The target was the Large polyvalent protein-associated domain-containing protein from Bacteroides.

Target sequence: MKKEQIDWQAYRKELLSSLSNERLWSLGCPSGENFHLENIADLEDEIAAIDRGDFDMILEKHEEFPELFDDCLLSDSDFPTTISNNPGEN

Starting nanobody, numbered sequentially along the chain: QVQLQESGGGLVAAGGSLRLSCAASGNTSKLGTMGWYRQAPGKERELVASINRRGRSNYADSVKGRFTISRDNAKNTVYLAMASLKPEDTAVYYCAASRLTPGLLISLREDKIEYWGQGTQVTVSS

Backbone model:
Amino acid sequence: MKKEQIDWQAYRKELLSSLSNERLWSLGCPSGENFHLENIADLEDEIAAIDRGDFDMILEKHEEFPELFDDCLLSDSDFPTTISNNPGEN
Amino acid sequence: QVQLQESGGGLVAAGGSLRLSCAASGNTSKLGTMGWYRQAPGKERELVASINRRGRSNYADSVKGRFTISRDNAKNTVYLAMASLKPEDTAVYYCAASRLTPGLLISLREDKIEYWGQGTQVTVSS
């Protein structure tokens, strides 16, 4: 999976949705045995990595699960275009 | 469409052991966290154990130290090794799974489960 193929803002949006849910659910749990806190930390780490541009951390972390990104792929129209005029190397 | 098929239930004496298996079939590439719920007669269904695609696991307090969940991603199969069984472990055990999402969450909340097995009976005699 190449990092240029991934819509990192779409992926980040899914992380934020999960984080919001985990934060809400953690409010109803005892703090000492609250596995939602572990999920929160993992989600925050990935969001922070995106914000600092460290996409390789996320790709290495999930290298065995490329399908994780299937709903967050850039379309052909999001790539640097090849067909505006007479085509040339851009 | 994913189908979950449990096996390994049965009758066992207190202090004994059983190993449950749950094989997933169908379009399994998008399976996320998998695990086990159980329901004893007259009780609410409760989480027993869950395991994410990376192999991180969580257990109910009542089974910690006695039960071990494991997962073989190549076979799309999750296992529950149950040791030191007690009569209060008697229940129908259900395999459950959610879809894979960003974050690789360990939790297997009932409201996020998309797939349930048919259940397998575990009976622990005193």
């Amino acid at each position: 999976m190449k990092k240029e193929q991934i819509d990192w803002q779409a992926y980040r949006k899914e992380l934020l949705s999960s984080l919001s849910n985990e934060r809400l659910w953690s409010l109803g749990c005892p703090s000492g045995e609250n596995f939602h806190l572990e999920n929160i930390a993992d989600l925050e780490d990935e969001i922070a990595a995106i914000d600092r541009g460290d996409f390789d951390m996320i790709l290495e972390k999930h290298e065995e699960f490329p399908e994780l990104f299937d709903d967050c792929l850039l379309s052909d129209s999001d790539f640097p275009t090849t067909i505006s005029n007479n085509p040339g190397e851009n | 469409q994913v189908q979950l098929q449990e096996s390994g239930g049965g009758l066992v004496a207190a202090g004994g052991s059983l190993r449950l298996s749950c094989a997933a079939s169908g379009n399994t590439s998008k399976l996320g966290t998998m695990g086990w719920y159980r329901q004893a007669p007259g009780k609410e269904r409760e989480l027993v154990a869950s395991i994410n695609r990376r192999g991180r696991s969580n257990y109910a307090d009542s089974v910690k130290g006695r039960f071990t969940i494991s997962r073989d991603n190549a076979k799309n199969t999750v296992y529950l090794a149950m040791a030191s069984l007690k009569p209060e472990d008697t229940a129908v055990y259900y395999c459950a799974a959610s879809r894979l999402t960003p974050g690789l969450l360990i939790s297997l909340r009932e409201d996020k489960i998309e797939y349930w097995g048919q259940g397998t009976q575990v009976t622990v005699s005193s």

All structures and outcomes below were computed predictions, and none was confirmed by experiment.

The first round made two replacements in the nanobody's CDR3, Thr101→Trp + Ile106→Asn, and the pair was predicted to be harmful. Thr101 had only grazed target Leu68, while the backbone of Ile106 had hydrogen-bonded to target Asn39. The variant could not be placed reliably on the target. Either the bulk of tryptophan or the polarity of asparagine may have disturbed the loop, and the starting nanobody remained the working design.

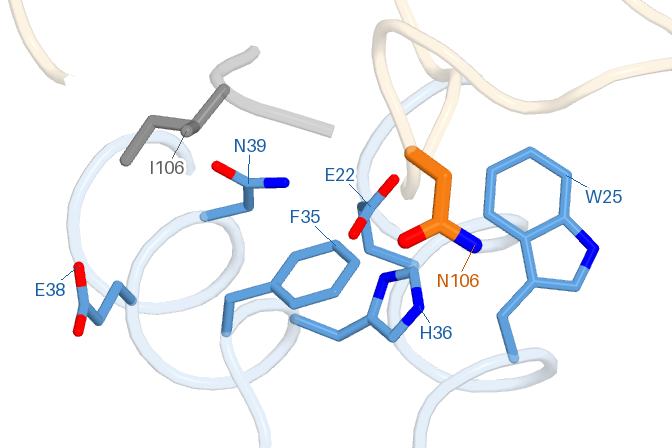
Ile106→Asn, with the variant laid onto the earlier pose, showing the old side chain in gray, the new one in orange, and target Glu22, Trp25, Phe35, His36, Glu38 and Asn39 in blue. Dashes in these pictures mark polar contacts in a single prediction; only those that persist from model to model count as bonds in the text.

Lys112→Glu, also in CDR3, was predicted to be neutral. The lysine had brushed target Asn21, and the glutamate found no lasting partner, although binder Leu104 gained packing against target Phe65. Since even a charge reversal made little difference, the lysine probably contributed little. The replacement was not kept.

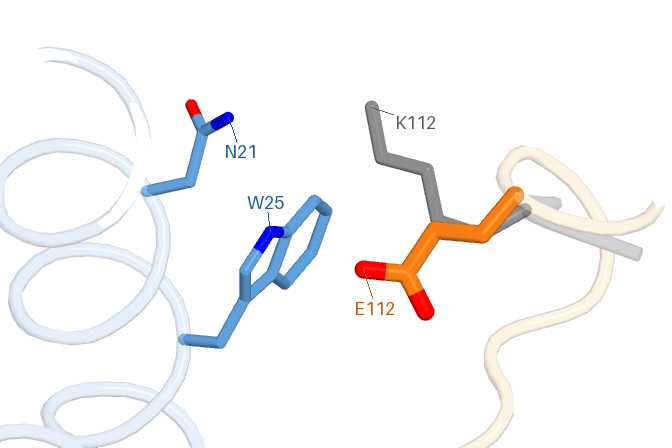
Lys112→Glu beside target Asn21 and Trp25.

In CDR2, Arg54→Leu left predicted affinity about the same. Arg54 had rested against target Lys61 and hydrogen-bonded to its backbone and to target His62. A leucine side chain cannot form such bonds, which suggested that they added little at this stage, but the variant's placement was too uncertain to confirm this. Arginine stayed.

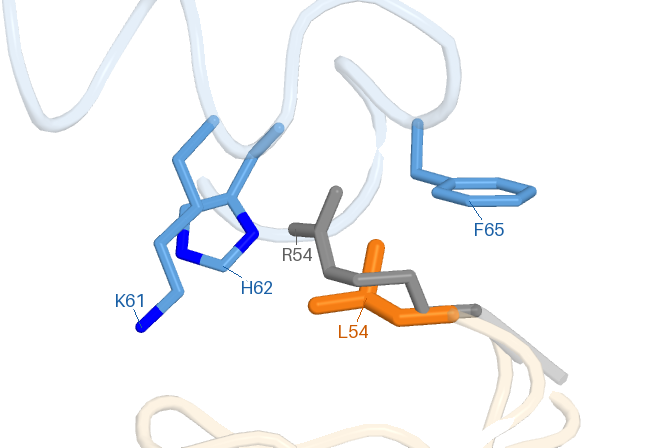
Arg54→Leu with target Lys61, His62 and Phe65.

The CDR3 replacement Leu105→Ser was predicted to be tolerated. Leucine's packing against target Glu22, Asn39 and Leu43 gave way to a hydrogen bond from serine to Glu22. Elsewhere in the binder, the Pro102 backbone gained a hydrogen bond to target Ser18, and Ser107 lost its packing against target Phe35. Polar contacts seemed to compensate for lost packing, implying that a large side chain was not essential here. With no net gain, the working design was unchanged.

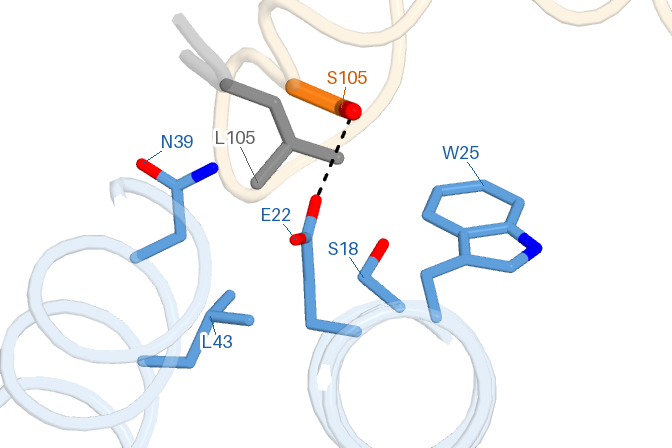
Leu105→Ser among target Ser18, Glu22, Trp25, Asn39 and Leu43.

Next came Ile106→Leu, which was predicted to be harmless but was not adopted. The backbone hydrogen bond to target Asn39 was reduced to light contact with that residue and target Phe35, while Lys64 in the binder's framework gained a salt bridge to target Glu33. Either hydrophobic isomer appeared able to serve at this position.

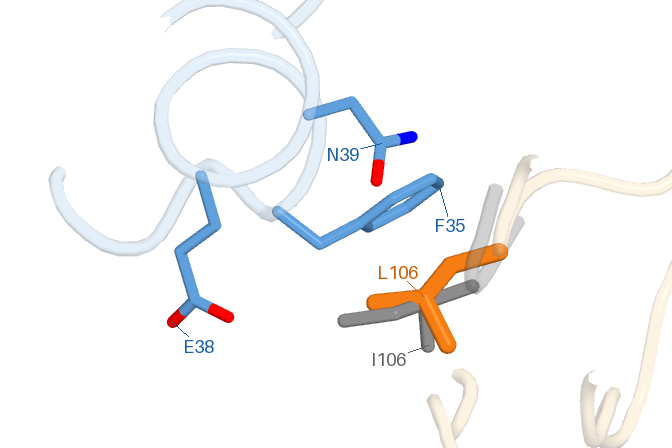
Ile106→Leu near target Phe35, Glu38 and Asn39.

Arg54→Met was level with the working design by the score. Methionine is long and flexible like arginine, but lacks the group that had hydrogen-bonded to target Lys61 and His62. As with leucine, no dependable arrangement of the complex emerged, so the contacts could not explain the tolerance. Arg54 was again retained.

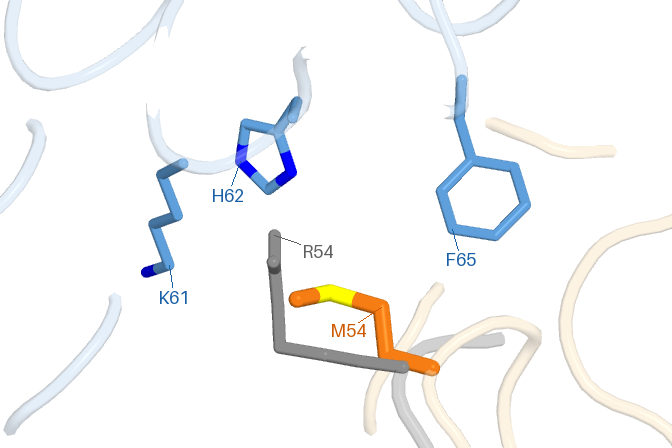
Arg54→Met with target Lys61, His62 and Phe65.

With Gly103→Tyr in CDR3, predicted affinity was lower. The glycine had lain close to target Tyr11, Leu15 and Leu43, making only faint contact, and the tyrosine variant had no well-defined position. There may have been too little room for a ring, or the loop may have needed glycine's backbone freedom. The replacement was dropped.

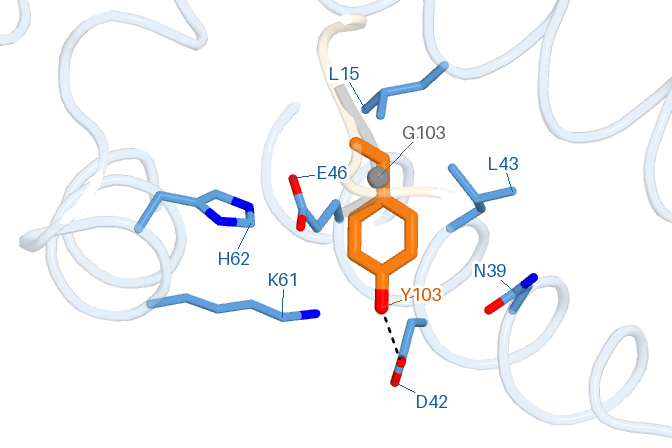
Gly103→Tyr amid target Leu15, Asn39, Asp42, Leu43, Glu46, Lys61 and His62.

Leu100→Tyr, in the same loop, was predicted to be deleterious. Leu100 had packed against Glu67 and Leu68 in a helical stretch of the target, whereas the variant could not be positioned with confidence. A branched aliphatic side chain plausibly fitted this patch better than a longer, rigid ring with a polar tip. Leucine was kept.

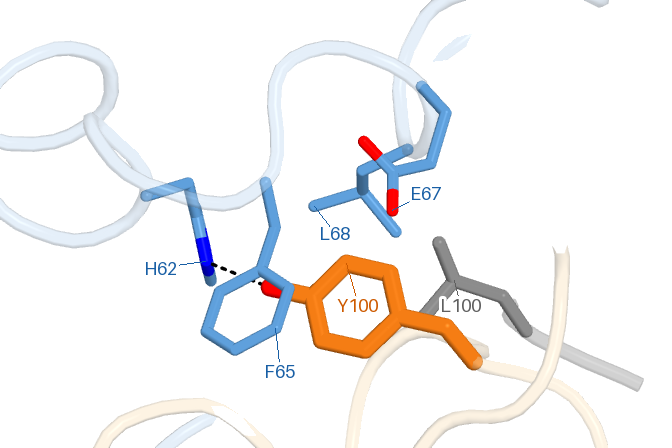
Leu100→Tyr beside target His62, Phe65, Glu67 and Leu68.

The ninth round combined Arg109→Pro + Lys112→Arg in CDR3, and the result was far superior by the score. Arg109 had lain against target Trp25, while proline only skimmed that ring and target Asn21. At position 112, lysine's glancing contact with Asn21 was succeeded by a hydrogen bond from arginine to target Ser17.

The changes spread across the interface. Binder framework residue Leu47 now packed against target Trp25, binder Arg54 traded packing against target Lys61 for a salt bridge to target Glu64, and binder Asn58 traded packing against target Phe35 for a hydrogen bond to target His36. Binder Leu104 lost its packing against target His62. Proline may have stiffened the loop while arginine's longer reach supplied an anchor, but this round could not divide the credit. Both entered the working design.

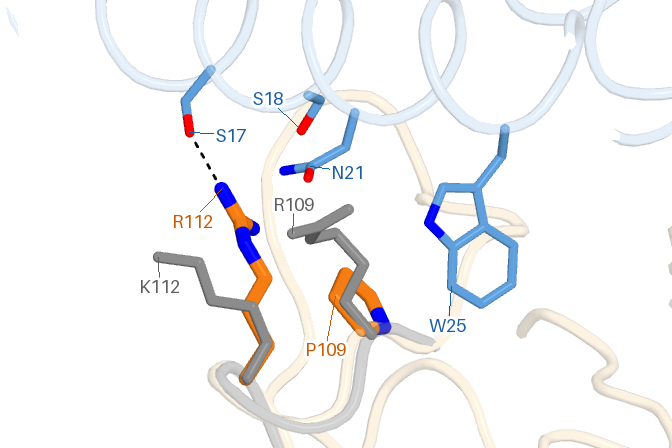
Arg109→Pro + Lys112→Arg, with the old binder laid onto the new pose, near target Ser17, Ser18, Asn21 and Trp25.

Ser57→Gly + Leu108→Phe, in CDR2 and CDR3 respectively, was predicted to be severely damaging. Ser57 had made only marginal contact with target Phe35, as had Leu108 with target Trp25, and the variant yielded no trustworthy complex. Such slight contacts did not explain so large a loss. Extra flexibility from glycine or crowding from phenylalanine were both possible, and neither replacement was carried forward.

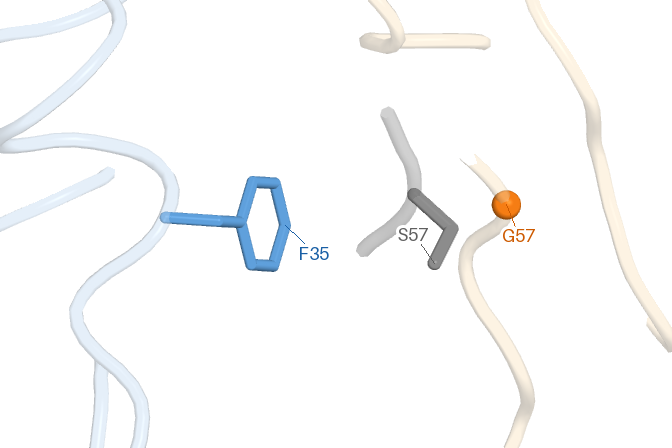
Ser57→Gly next to target Phe35.

After Arg112→Leu, predicted affinity was much lower. Leucine could not provide arginine's hydrogen bond to target Ser17, and the binder's placement became uncertain. Lysine and glutamate had been interchangeable here in the starting design, where neither bonded to Ser17. Together, these rounds suggested a benefit from arginine's reach and hydrogen-bonding group beyond its charge alone. Arg112 stayed.

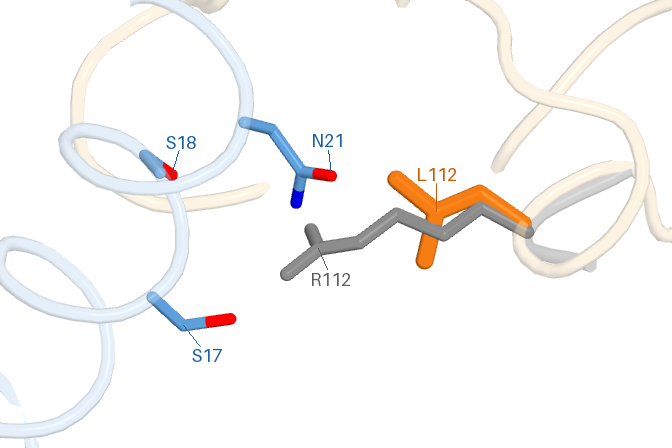
Arg112→Leu, with the variant laid onto the earlier pose, beside target Ser17, Ser18 and Asn21.

Leu104→Val + Leu105→Ala shortened adjacent CDR3 side chains and was far inferior by the score. In the working design, the Leu104 backbone hydrogen-bonded to target Asn39, and Leu105 lay against target Ser18 and Glu22. The variant found no reliable fit and was discarded. The earlier tolerance of serine at 105 cast some suspicion on valine, whose branch next to the backbone can restrict a loop. However, serine had been tested in a different design, so the cause stayed unresolved.

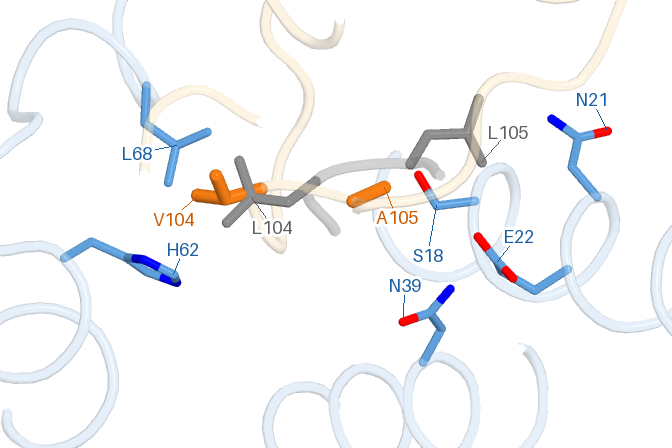
Leu104→Val + Leu105→Ala with target Ser18, Asn21, Glu22, Asn39, His62 and Leu68.

Pro102→Met was predicted to be very harmful. This CDR3 proline had nestled against Tyr11, Glu14 and Leu15 on a target helix, with its backbone hydrogen-bonded to target Ser18. With methionine, the binding geometry was left in doubt. Hydrophobic character alone was apparently not enough, and the compact ring probably both matched the surface and shaped the loop. Proline was retained.

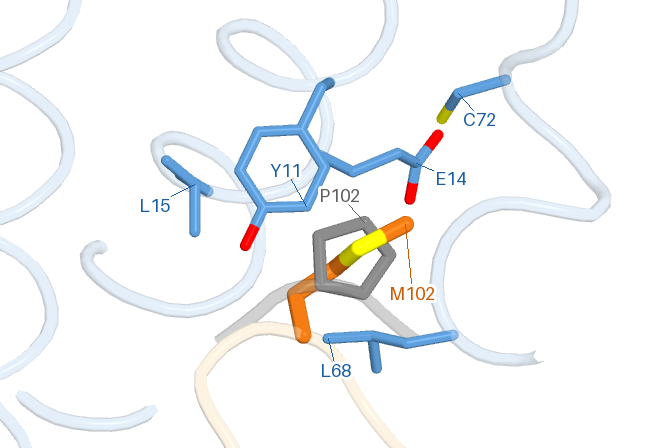
Pro102→Met among target Tyr11, Glu14, Leu15, Leu68 and Cys72.

The following round, Arg54→Gly + Pro102→Ala, was predicted to be strongly deleterious. Glycine removed a side chain that had hydrogen-bonded to target Lys61 and His62, paired with target Glu64 and leaned against target Phe65. Alanine removed the ring that met target Tyr11, Glu14 and Leu15. No convincing complex was obtained, and the pair was rejected. The loss was consistent with a need for Pro102, although either replacement could have caused it.

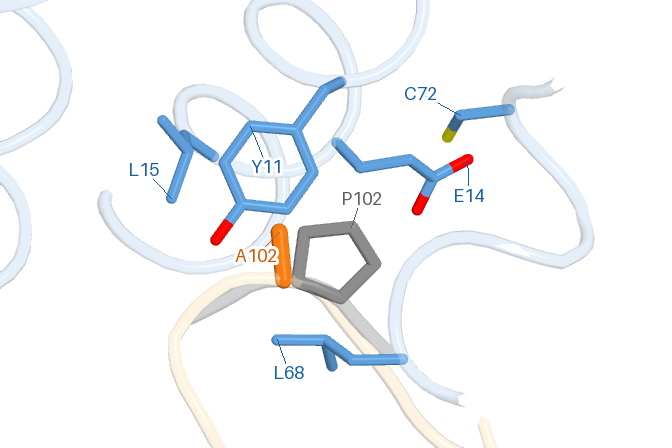
Pro102→Ala among target Tyr11, Glu14, Leu15, Leu68 and Cys72.

Pro109→Leu gave a far lower predicted affinity. The proline had touched target Asn21 and Trp25 only lightly, yet without it the binder could not be placed securely. Its value therefore seemed to lie more in restraining the CDR3 backbone than in direct contact. Taken with Arg112→Leu, this suggested that both residues introduced in the ninth round mattered, and the working design kept them.

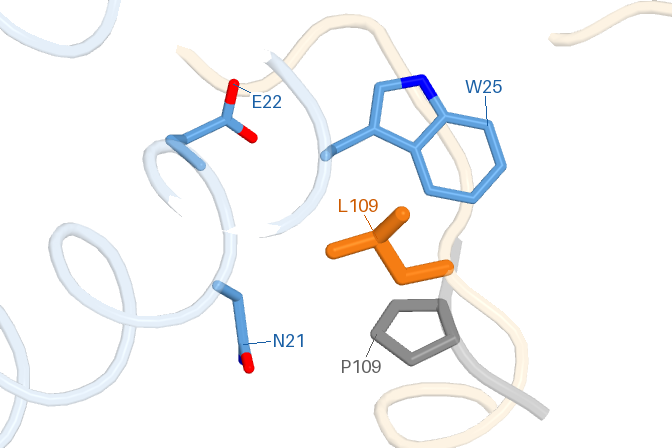
Pro109→Leu near target Asn21, Glu22 and Trp25.

Leu105→Pro was predicted to be beneficial. Proline packed against the same target residues as leucine, Ser18 and Glu22. In the binder's CDR2, Arg56 gained a hydrogen bond to target Asn39, while Asn58 lost its bond to target His36. As serine had hinted, leucine's bulk appeared dispensable, and proline may have preserved the useful contact while holding the loop closer to its bound shape. Pro105 joined the working design.

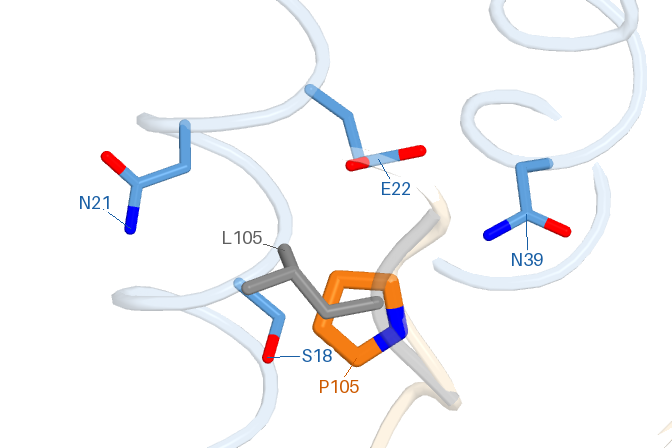
Leu105→Pro beside target Ser18, Asn21, Glu22 and Asn39.

Arg53→Ile + Gly103→Asp, spanning CDR2 and CDR3, was predicted to be highly damaging. Isoleucine kept arginine's packing against target Phe65 but gave up the salt bridge to target Glu67. Where glycine had made only light contacts, aspartate hydrogen-bonded to target Ser18 and pressed against target Ser18, Glu22 and Leu43, bringing its negative charge close to that of Glu22.

The binder also shifted. Its Pro102 and Pro105 gained packing against target Leu68 and Trp25 respectively, but its Leu47 came away from Trp25, and its Arg54 lost the hydrogen bonds to target Lys61 and His62. Charge repulsion, crowding and the missing salt bridge could each have outweighed the new contacts. Neither replacement was kept.

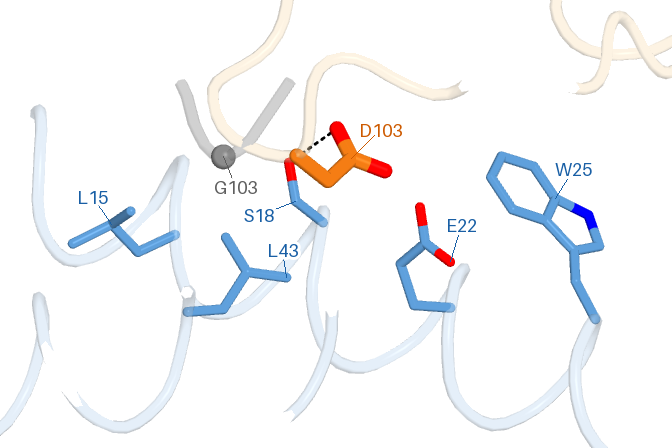
Gly103→Asp with target Leu15, Ser18, Glu22, Trp25 and Leu43.

In CDR1, Ser29→Ala was predicted to be neutral. Serine and alanine alike just grazed target Glu67, so the hydroxyl seemed to do little at this edge of the interface. The working design kept serine.

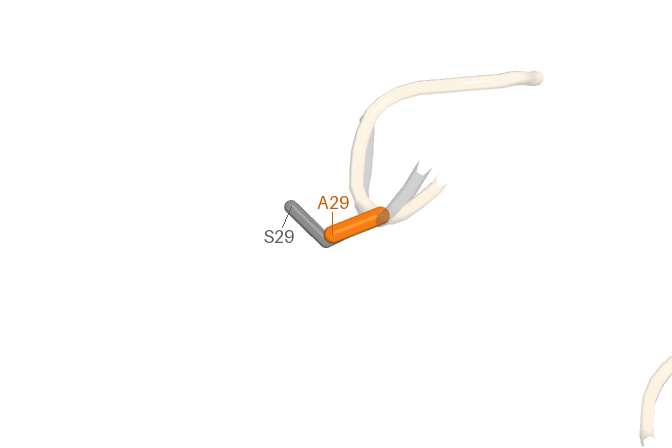
Ser29→Ala, with no target residue close enough to be drawn.

With Ser98→Ala, near the start of CDR3, predicted affinity was higher. Neither residue made a persistent contact with the target. Elsewhere, binder Ser107 gained packing against target Asn21, binder Arg56 lost its hydrogen bond to target Asn39 and its salt bridge to target Asp42, and binder Ile106 lost packing against Asn39. These contacts did not readily explain the gain, which may have come indirectly from how the base of the loop was seated. Ala98 was adopted.

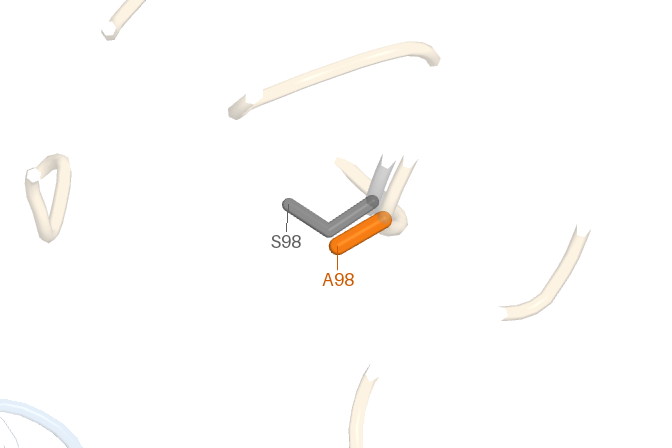
Ser98→Ala, with no target residue near enough to appear.

The best design overall carried Ser98→Ala + Leu105→Pro + Arg109→Pro + Lys112→Arg. It was far superior to the starting nanobody by the score, and its interface was modelled with confidence.

Final sequence: QVQLQESGGGLVAAGGSLRLSCAASGNTSKLGTMGWYRQAPGKERELVASINRRGRSNYADSVKGRFTISRDNAKNTVYLAMASLKPEDTAVYYCAAARLTPGLPISLPEDRIEYWGQGTQVTVSS

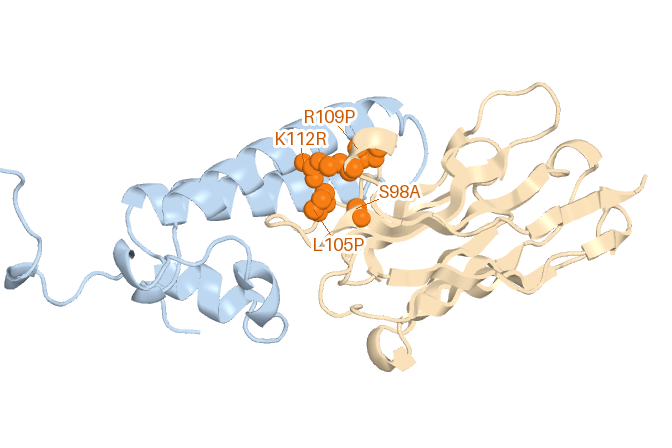
The whole final complex, with the target in pale blue, the binder in pale orange and the side chains that differ from the start as orange spheres.

Against this target, the predictions favored a compact, apparently rigid CDR3 lying across the helices. Binder Pro102 fitted against target Tyr11, Glu14 and Leu15, Pro105 against target Ser18 and Glu22, and Pro109 against target Trp25, which binder Leu47 and Ser107 also contacted. Much of the polar recognition came from the loop's backbone, which bonded to target Ser18 through Pro102, to target Asn39 through Gly103 and Leu104, and to target Glu22 through Ile106 and Ser107. The predictions also favored leucine at binder position 100 against target Glu67 and Leu68, arginine at 112 to reach target Ser17, and alanine at 98 away from the contact surface.

Around this core, the favored design met acidic target residues with positive side chains. Binder Lys30, Arg53, Arg54, Arg56 and Arg99 paired with target Asp70, Glu67, Glu64, Glu38 and Asp71 respectively. Of these binder residues only Arg54 was replaced on its own, with little effect before its salt bridge had formed, so their individual worth remained uncertain.

The predictions argued against tyrosine at binder positions 100 and 103, methionine at 102, and leucine at 109 or 112. With less certainty, because the replacements came in pairs, they also argued against large rings at 101 and 108, glycine at 54 or 57, shortening 104 and 105 together, and placing a negative charge at 103 beside target Glu22.